User: The target is RNA polymerase Rpb6 from Bacteroidota.

Target sequence: MTTNEEAMVFDTLLSVPGMNDVVKIDLKISRKNVFLLNRVIKRGLSNDPEEKDSNFFSNAPEETIRELQDLALDFLEKAGLVELSEKLSSLSAKDKK

Starting antibody Fv, with heavy (HC) and light (LC) chains each numbered sequentially: VH: QVQLVQSGSELKKPGASVKVSCKASGYTFTGNYMHWVRQAPGQGLEWMGWINEGNGKTTYADDFKGRFVFSLDTSVSTAYLQISSLKAEDTAVYYCARPALFFPILVYWGQGTLVTVSS VL: DIVMTQSPLSLPVTPGEPASISCKSSQSLLRSTTNRNRLAWYLQKPGQSPQLLIYWESKRFSGVPDRFSGSGSGTDFTLKISRVEAEDVGVYYCKQYGGKEAFGQGTKLEIK

Modelled complex:
């Protein structure tokens, strides 16, 4: 399946009636796992060409991407990790793999 | 240290074109959006739109559809604003700006580029 | 598109006194999924690029003094400075960042 075909399939699934319904999720999660989850979200939203095999949403609406970014920031804020996460992300970019 | 360094001021005649550059350092250039913001002399800030650093898709504010074109050269981590058919009212400071990585709000700003359009 | 309206447009203050700036949006900025308002405040000091002060209508950005506070709901937002200092001189902008973005007209804060 090509990247364009994969994007079309995801867009179709995300457009099914009811997919925009709001769900309430209550969870308990450690600060460590909040940090790791945010790195997973960052990697998933990255446009890095080396992530070619990921199911990336290159045609996703900008608002959908913004909502995921809002959620990621909300988790970091509630865990008190916003500033730490920015510092570590800056170091990772400098220390290229 | 994230930095956005813009090209120097430009003096142009009406009808000419200008291309303002914004060179980024200190982050992965393809990981976010580059915004452009205009400030005419003595006036407020105007959001012009953005370009997706990863795929080059653009979104323009309604008043900036047409003569204003955003582009990228990822090989040198640089974003561009091109203005064609310059008019006197295009005289302004043009800023590039971008969010922090986990932060969907503009944090890093270039120093601004003054474009002056006069006969 | 969302229109942002600030008042006052000019705000002369005596050092040490409080200041208050209003910003109204033509549509709600509240995101029900996070219960956050997509509203930011910026300061542009004379001769400088804008700098972020407040995001989510009330959260101070890193390094911003606690004399700055934001509040509001939905469409009505306020930036307060509890005691104005000389370094606070400049133009204050509210900005919405949901969808196509927009700034308010700006409020010029001056020392009397």
């Amino acid at each position: 399946m090509t990247t364009n075909e994969e994007a079309m399939v995801f867009d179709t699934l995300l457009s099914v009636p009811g997919m925009n319904d709001v769900v309430k999720i209550d969870l308990k999660i450690s600060r460590k796992n909040v940090f790791l989850l945010n790195r997973v979200i960052k990697r998933g939203l990255s446009n890095d060409p080396e992530e070619k095999d990921s199911n990336f949403f290159s045609n996703a609406p900008e608002e959908t991407i913004r909502e995921l970014q809002d959620l990621a920031l909300d988790f970091l804020e509630k865990a008190g990790l916003v500033e730490l996460s920015e510092k570590l992300s800056s170091l990772s970019a400098k220390d290229k793999k | 240290q994230v930095q956005l360094v813009q090209s120097g001021s430009e003096l142009k005649k009406p009808g000419a074109s200008v291309k303002v550059s914004c060179k980024a350092s200190g982050y992965t250039f393809t990981g976010n959006y580059m915004h452009w913001v205009r400030q005419a002399p003595g006036q407020g800030l105007e959001w012009m739109g953005w370009i997706n650093e990863g795929n080059g898709k653009t979104t323009y504010a309604d008043d900036f559809k047409g003569r204003f074109v955003f582009s990228l050269d990822t090989s040198v981590s640089t974003a561009y604003l091109q203005i064609s058919s310059l008019k006197a009212e295009d005289t302004a400071v043009y800023y590039c700006a971008r969010p922090a990585l986990f932060f969907p709000i503009l944090v890093y700003w270039g120093q601004g580029t003054l474009v002056t359009v006069s006969s | 598109d969302i229109v942002m309206t600030q008042s006052p447009l000019s705000l002369p203050v005596t050092p040490g006194e409080p200041a208050s700036i209003s910003c109204k949006s033509s549509q709600s900025l509240l995101r029900s999924t996070t219960n956050r308002n997509r509203l930011a405040w910026y300061l542009q000091k004379p001769g400088q690029s804008p700098q972020l002060l407040i995001y989510w209508e009330s959260k101070r950005f890193s390094g911003v003094p606690d004399r700055f506070s934001g509040s509001g709901s939905g469409t009505d937002f306020t930036l307060k400075i509890s005691r104005v200092e000389a370094e606070d001189v400049g133009v204050y902008y509210c900005k919405q960042y949901g969808g196509k973005e927009a700034f308010g007209q700006g409020t010029k804060l001056e020392i009397k």

Reply: Every structure and effect here comes from comparing computer predictions of the interface, not from measurement.

User: What does HC F102L do?

Reply: HC F102, in CDR-H3, rests against target N38, K42, L76 and S85. With leucine, predicted binding is unchanged. It keeps target N38 and K42 and reaches A72, so the ring seems dispensable.

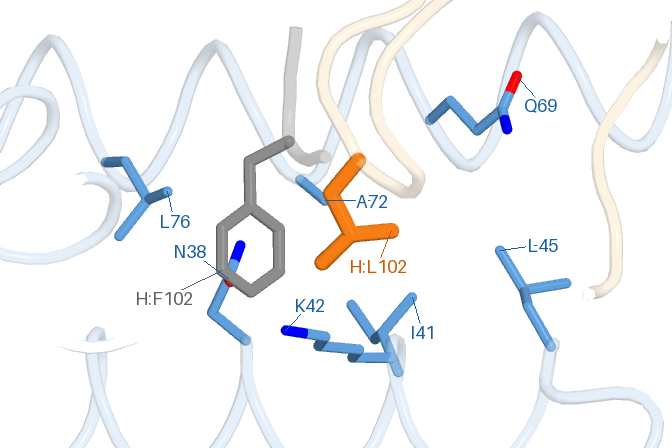
HC F102L, with the old side chain gray, the new one orange, and target residues including N38, K42 and A72 blue. Here and below, any dashes link polar atoms that lie close in one sampled model; a bond that most other predictions lack is treated as absent in the text.

User: And HC Y108I?

Reply: This CDR-H3 tyrosine has no stable target contact, and the design ranks about the same. Isoleucine finds no partner either, which may explain why.

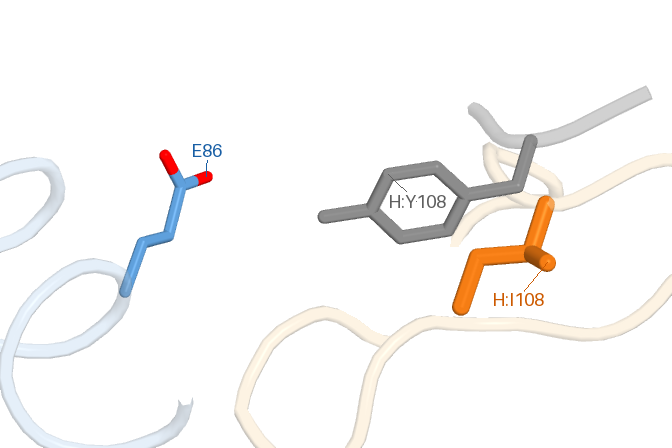
HC Y108I beside target E86.

User: What about HC Y27F?

Reply: HC Y27, in CDR-H1, only grazes target A93. The modelled interaction holds steady. Phenylalanine is equally peripheral, suggesting the hydroxyl contributes little.

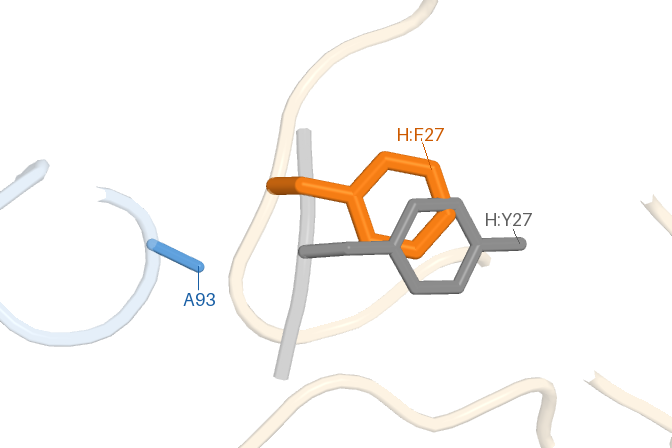
HC Y27F near target A93.

User: How does LC K59L fare?

Reply: This CDR-L2 lysine forms a salt bridge with target E77. Predicted binding stays level. Leucine still lies against E77, and a new hydrogen bond to it from LC Y55 may offset the lost bridge.

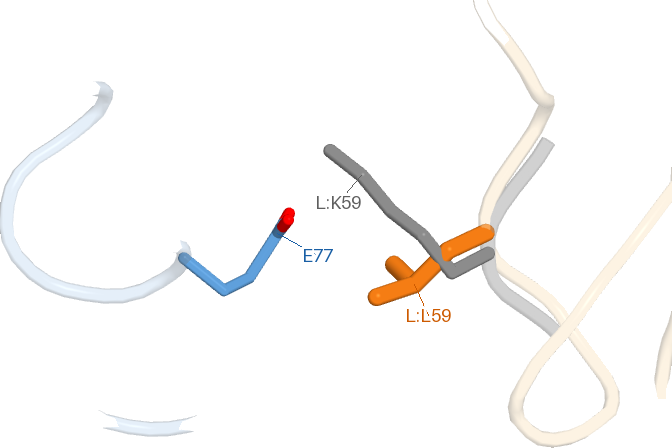
LC K59L beside target E77.

User: What about HC Y108R/LC S62N?

Reply: HC Y108 lacks a lasting partner, while LC S62 in CDR-L2 hydrogen-bonds to target E83. The ranking hardly moves. The arginine stays unengaged and the asparagine simply touches E83, so that bond appears optional.

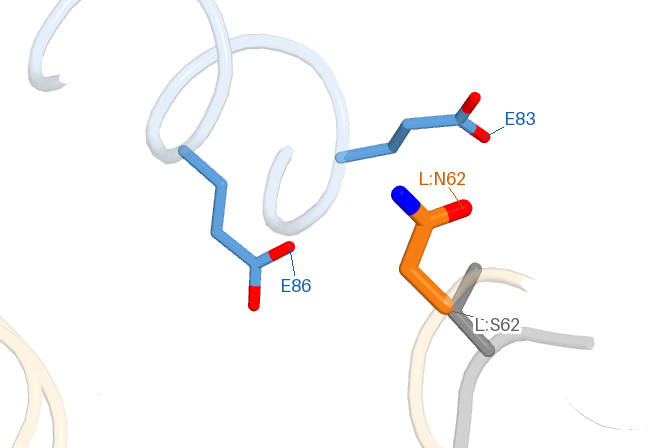
LC S62N with target E83 and E86.

User: And HC Y33N?

Reply: This CDR-H1 tyrosine leans on target E62 and hydrogen-bonds to it. The design is a comparable predicted binder. Asparagine preserves the bond, which may be enough here.

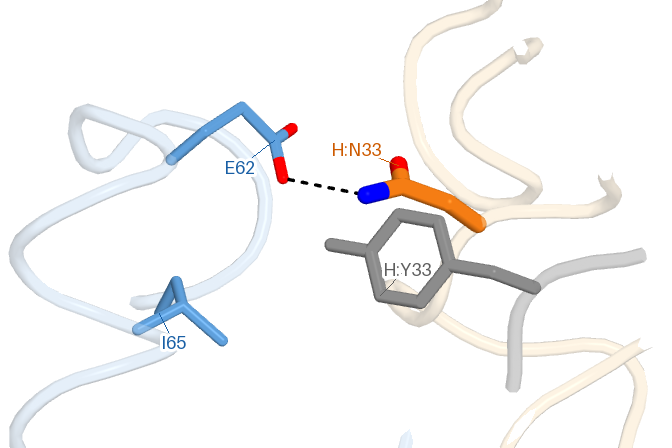
HC Y33N with target E62 and I65.

User: What happens with HC F102G?

Reply: This removes the ring lying against target N38, K42, L76 and S85. Predicted binding is unchanged. Glycine only brushes the target, but HC P104 now meets target Q69 and L73, and HC N32 bonds to Q69, perhaps compensating. The working design is still the starting sequence.

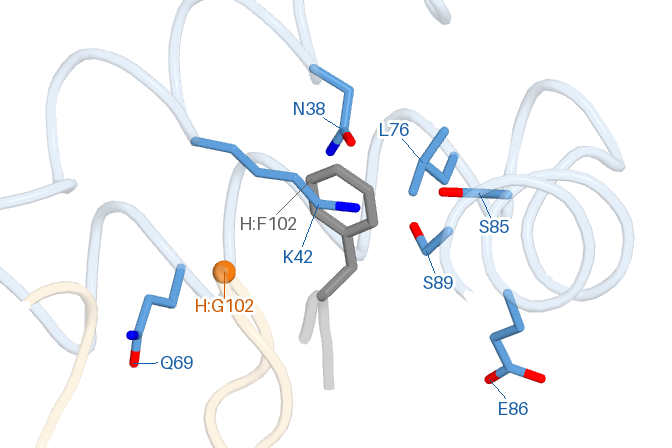
HC F102G amid target N38, K42, Q69 and S85.

User: What about LC Y97R?

Reply: LC Y97, in CDR-L3, hydrogen-bonds to target R66 through its backbone. The mutant is a better predicted binder and becomes the working design. Arginine keeps that bond and forms a salt bridge with target D70, although LC R38 loses its bridge to D70 and LC R31 its bridge to target E67. Positive charge probably suits this acidic stretch of helix, despite the like charge of target R66 nearby.

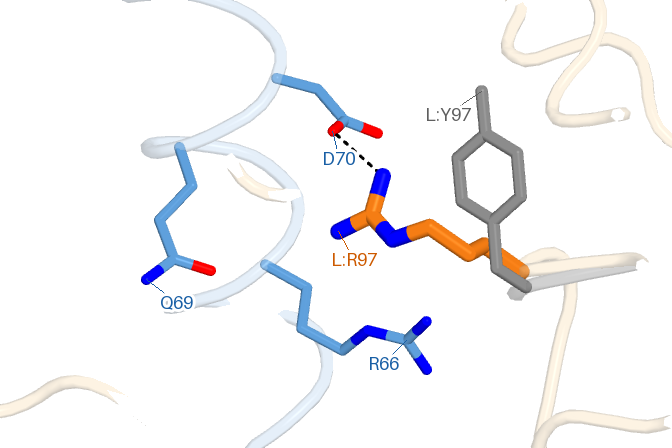
LC Y97R with target R66, Q69 and D70.

User: And HC Y27V/LC R38K?

Reply: HC Y27 skims target A93, and LC R38 in CDR-L1 pairs with target E63. The modelled interaction gets weaker, so neither mutation is kept. Valine still skims A93, but lysine switches to target D70, while LC R31 loses its packing there and LC T33 its bond to target E67. This CDR-L1 rearrangement is a plausible cause, though neither mutation is isolated.

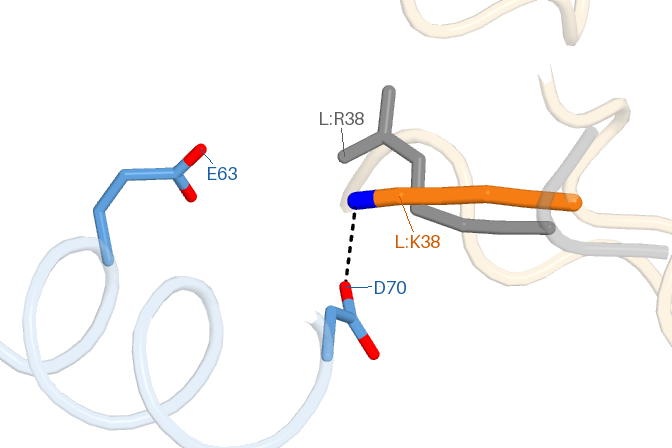
LC R38K with target E63 and D70.

User: How does HC T59H/L101E do?

Reply: HC T59 in CDR-H2 hydrogen-bonds to target E62, and HC L101 in CDR-H3 touches target S89. The pair ranks alongside the working design. Glutamate adds a salt bridge to target K42, but histidine loses the E62 bond and HC W50 leaves target R66, so gains and losses may cancel.

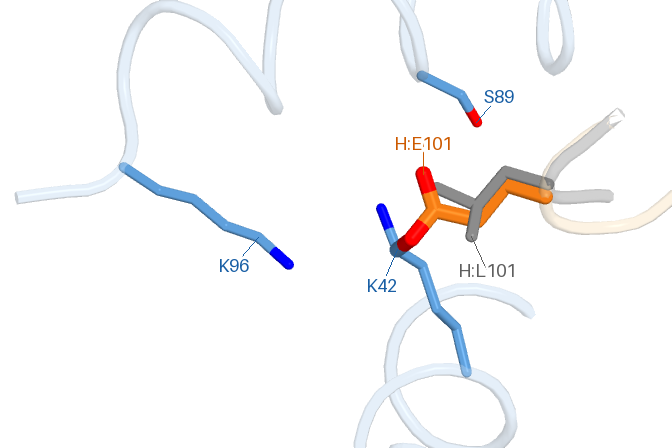
HC L101E with target K42, S89 and K96.

User: And HC F102H?

Reply: The phenylalanine now contacts target R39, K42, S85 and S89. Predicted binding is much the same. Histidine hydrogen-bonds to target N38 and S89, apparently an even trade of packing for polar contacts.

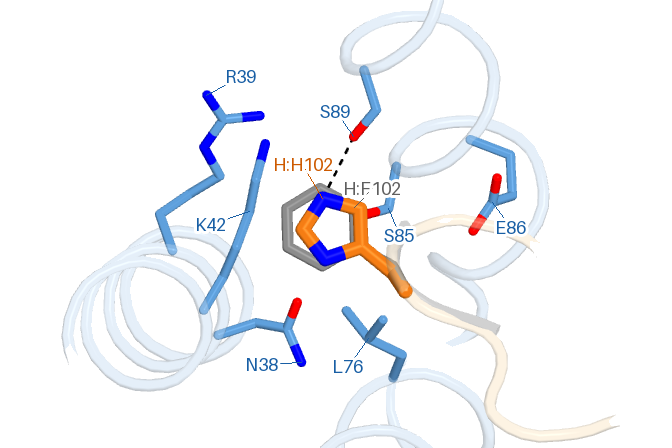
HC F102H amid target N38, K42, S85 and S89.

User: What about HC A100G/LC R36H?

Reply: HC A100 in CDR-H3 has no consistent contact, while LC R36 in CDR-L1 forms a salt bridge with target D74. Predicted binding is improved, and both mutations join the working design. Histidine hydrogen-bonds to D74, glycine grazes target E86, and LC T34 and LC W56 settle against target D70. Smaller side chains may allow a closer fit, but neither can be credited alone.

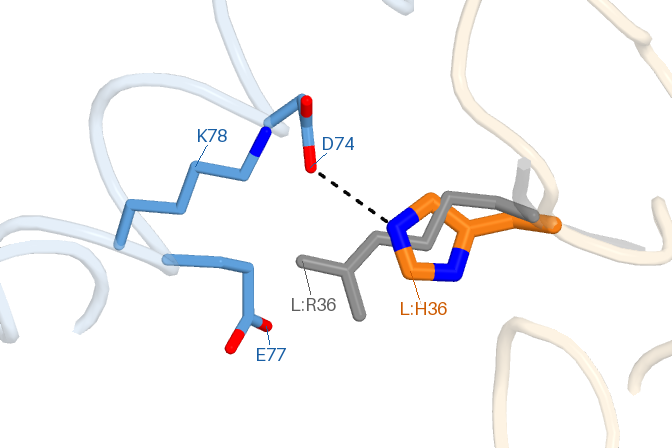
LC R36H with target D74, E77 and K78.

User: What does LC R97K do?

Reply: LC R97 bridges to target D70 and meets target R66 through packing and a backbone bond. The modelled interaction is about as strong. Lysine retains only the backbone bond, suggesting that positive charge matters more here than that particular bridge. Arginine stays.

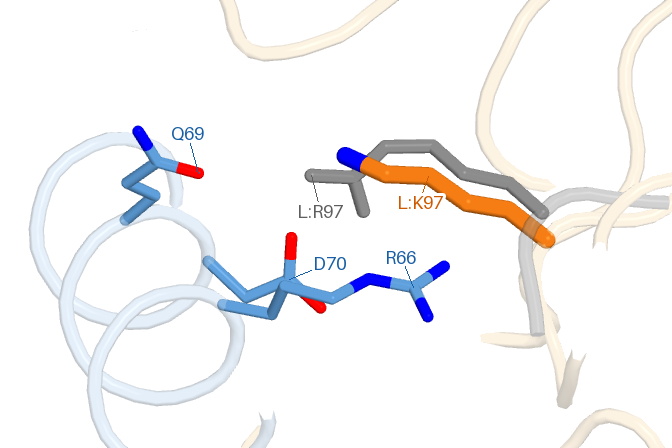
LC R97K with target R66, Q69 and D70.

User: And HC N55R/LC G99R?

Reply: HC N55 in CDR-H2 bonds to the backbone of target S58, and LC G99 in CDR-L3 lightly touches target R66. The ranking is similar. HC R55 lies against target N47 and S58, while LC R99 has no regular partner. Neither forms a salt bridge, perhaps why the added charge brings nothing.

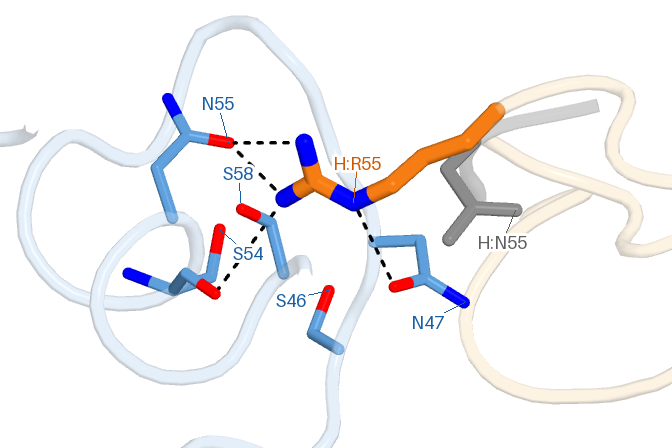
HC N55R near target N47 and S58.

User: How about HC G26E/G31D?

Reply: Both CDR-H1 glycines make glancing contacts, HC G26 with target S90 and A93, and HC G31 around target S46. Predicted binding is unchanged. Glutamate stays unengaged, while aspartate bonds to target S46 and, through its backbone, K42. The contacts don't explain the lack of gain.

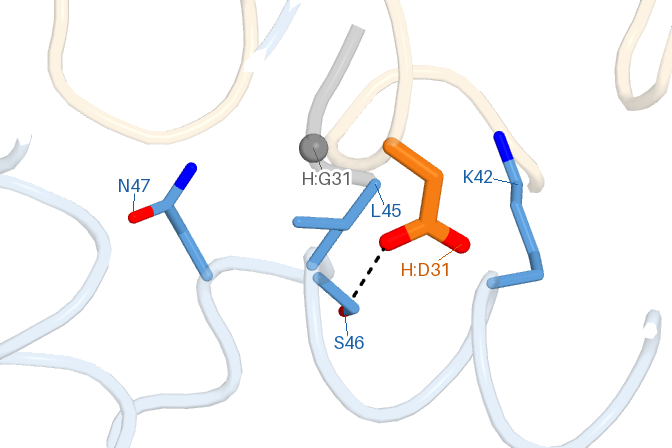
HC G31D near target K42 and S46.

User: And HC Y108L?

Reply: The tyrosine now just reaches target E86. The design is an equivalent predicted binder. Leucine loses that faint contact, which presumably contributes little.

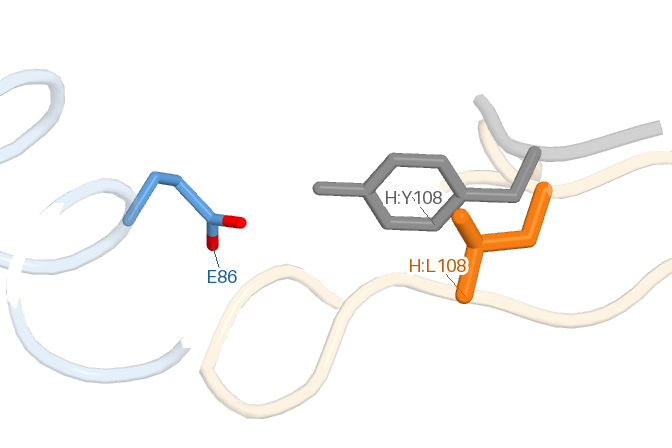
HC Y108L beside target E86.

User: What about HC F102N/LC Y55V?

Reply: HC F102 sits against target N38, R39, K42 and S89, and the framework residue LC Y55 touches and hydrogen-bonds to target E77. This design ranks far lower and is set aside. Asparagine bonds to target K42, S85 and S89, but valine loses E77, and neighboring LC contacts with target E67, D70 and D74 disappear. Since HC 102 tolerates varied residues, losing the tyrosine is the likelier cause, though it is not tested alone.

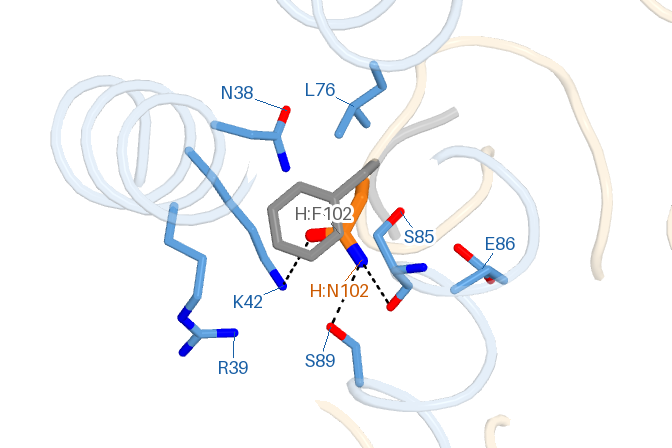
HC F102N amid target K42, S85 and S89.

User: And HC F102D?

Reply: The phenylalanine has those same contacts, plus a backbone bond to target E86. The modelled interaction gets stronger, and the mutation is kept. Aspartate preserves the backbone bond, forms a salt bridge with target K42 and hydrogen-bonds to target S85 and S89. A carboxylate probably complements this lysine and its neighboring serines better than the neutral residues do.

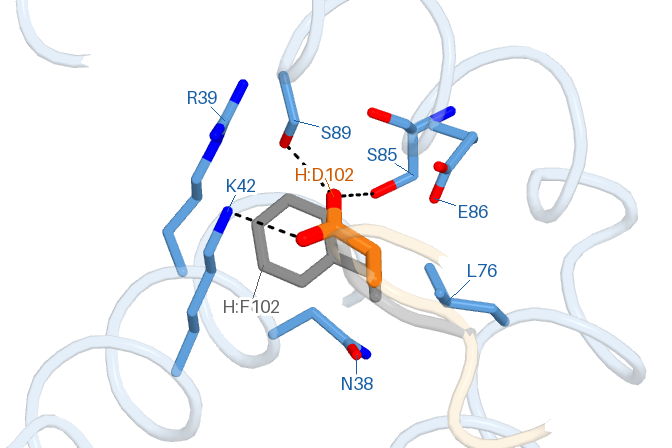
HC F102D amid target K42, S85, E86 and S89.

User: Which design is best overall?

Reply: It carries HC A100G/F102D and LC R36H/Y97R: VH: QVQLVQSGSELKKPGASVKVSCKASGYTFTGNYMHWVRQAPGQGLEWMGWINEGNGKTTYADDFKGRFVFSLDTSVSTAYLQISSLKAEDTAVYYCARPGLDFPILVYWGQGTLVTVSS VL: DIVMTQSPLSLPVTPGEPASISCKSSQSLLRSTTNHNRLAWYLQKPGQSPQLLIYWESKRFSGVPDRFSGSGSGTDFTLKISRVEAEDVGVYYCKQRGGKEAFGQGTKLEIK

It is a far better predicted binder than the start, with moderate confidence in the modelled interface.

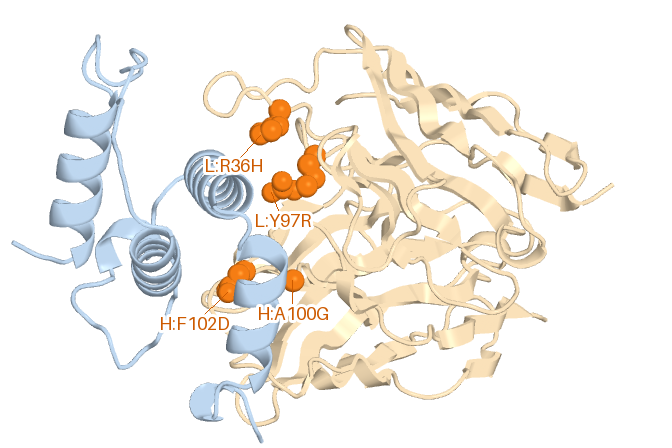
The whole complex, with the target pale blue, the binder pale orange and the mutated side chains as orange spheres.

User: What does this target want from a binder?

Reply: The predictions favor matching charge locally. The target's acidic stretch from E63 to D70 suits basic residues at LC 31, 38 and 97, while target R66 pairs with LC E101. Target K42, S85 and S89 suit aspartate at HC 102. Histidine at LC 36, facing target D74, is favored together with glycine at HC 100.

Between the charged patches, HC F103, HC P104, LC Y55 and LC W56 cover target L73 with their rings, and the two LC aromatics also reach target E77.

The predictions argue against shrinking LC Y55 or shortening LC R38, though both warnings rest on paired mutations. They show no gain from adding charges that lack partners, or from the substitutions tried at HC 27 and HC 108.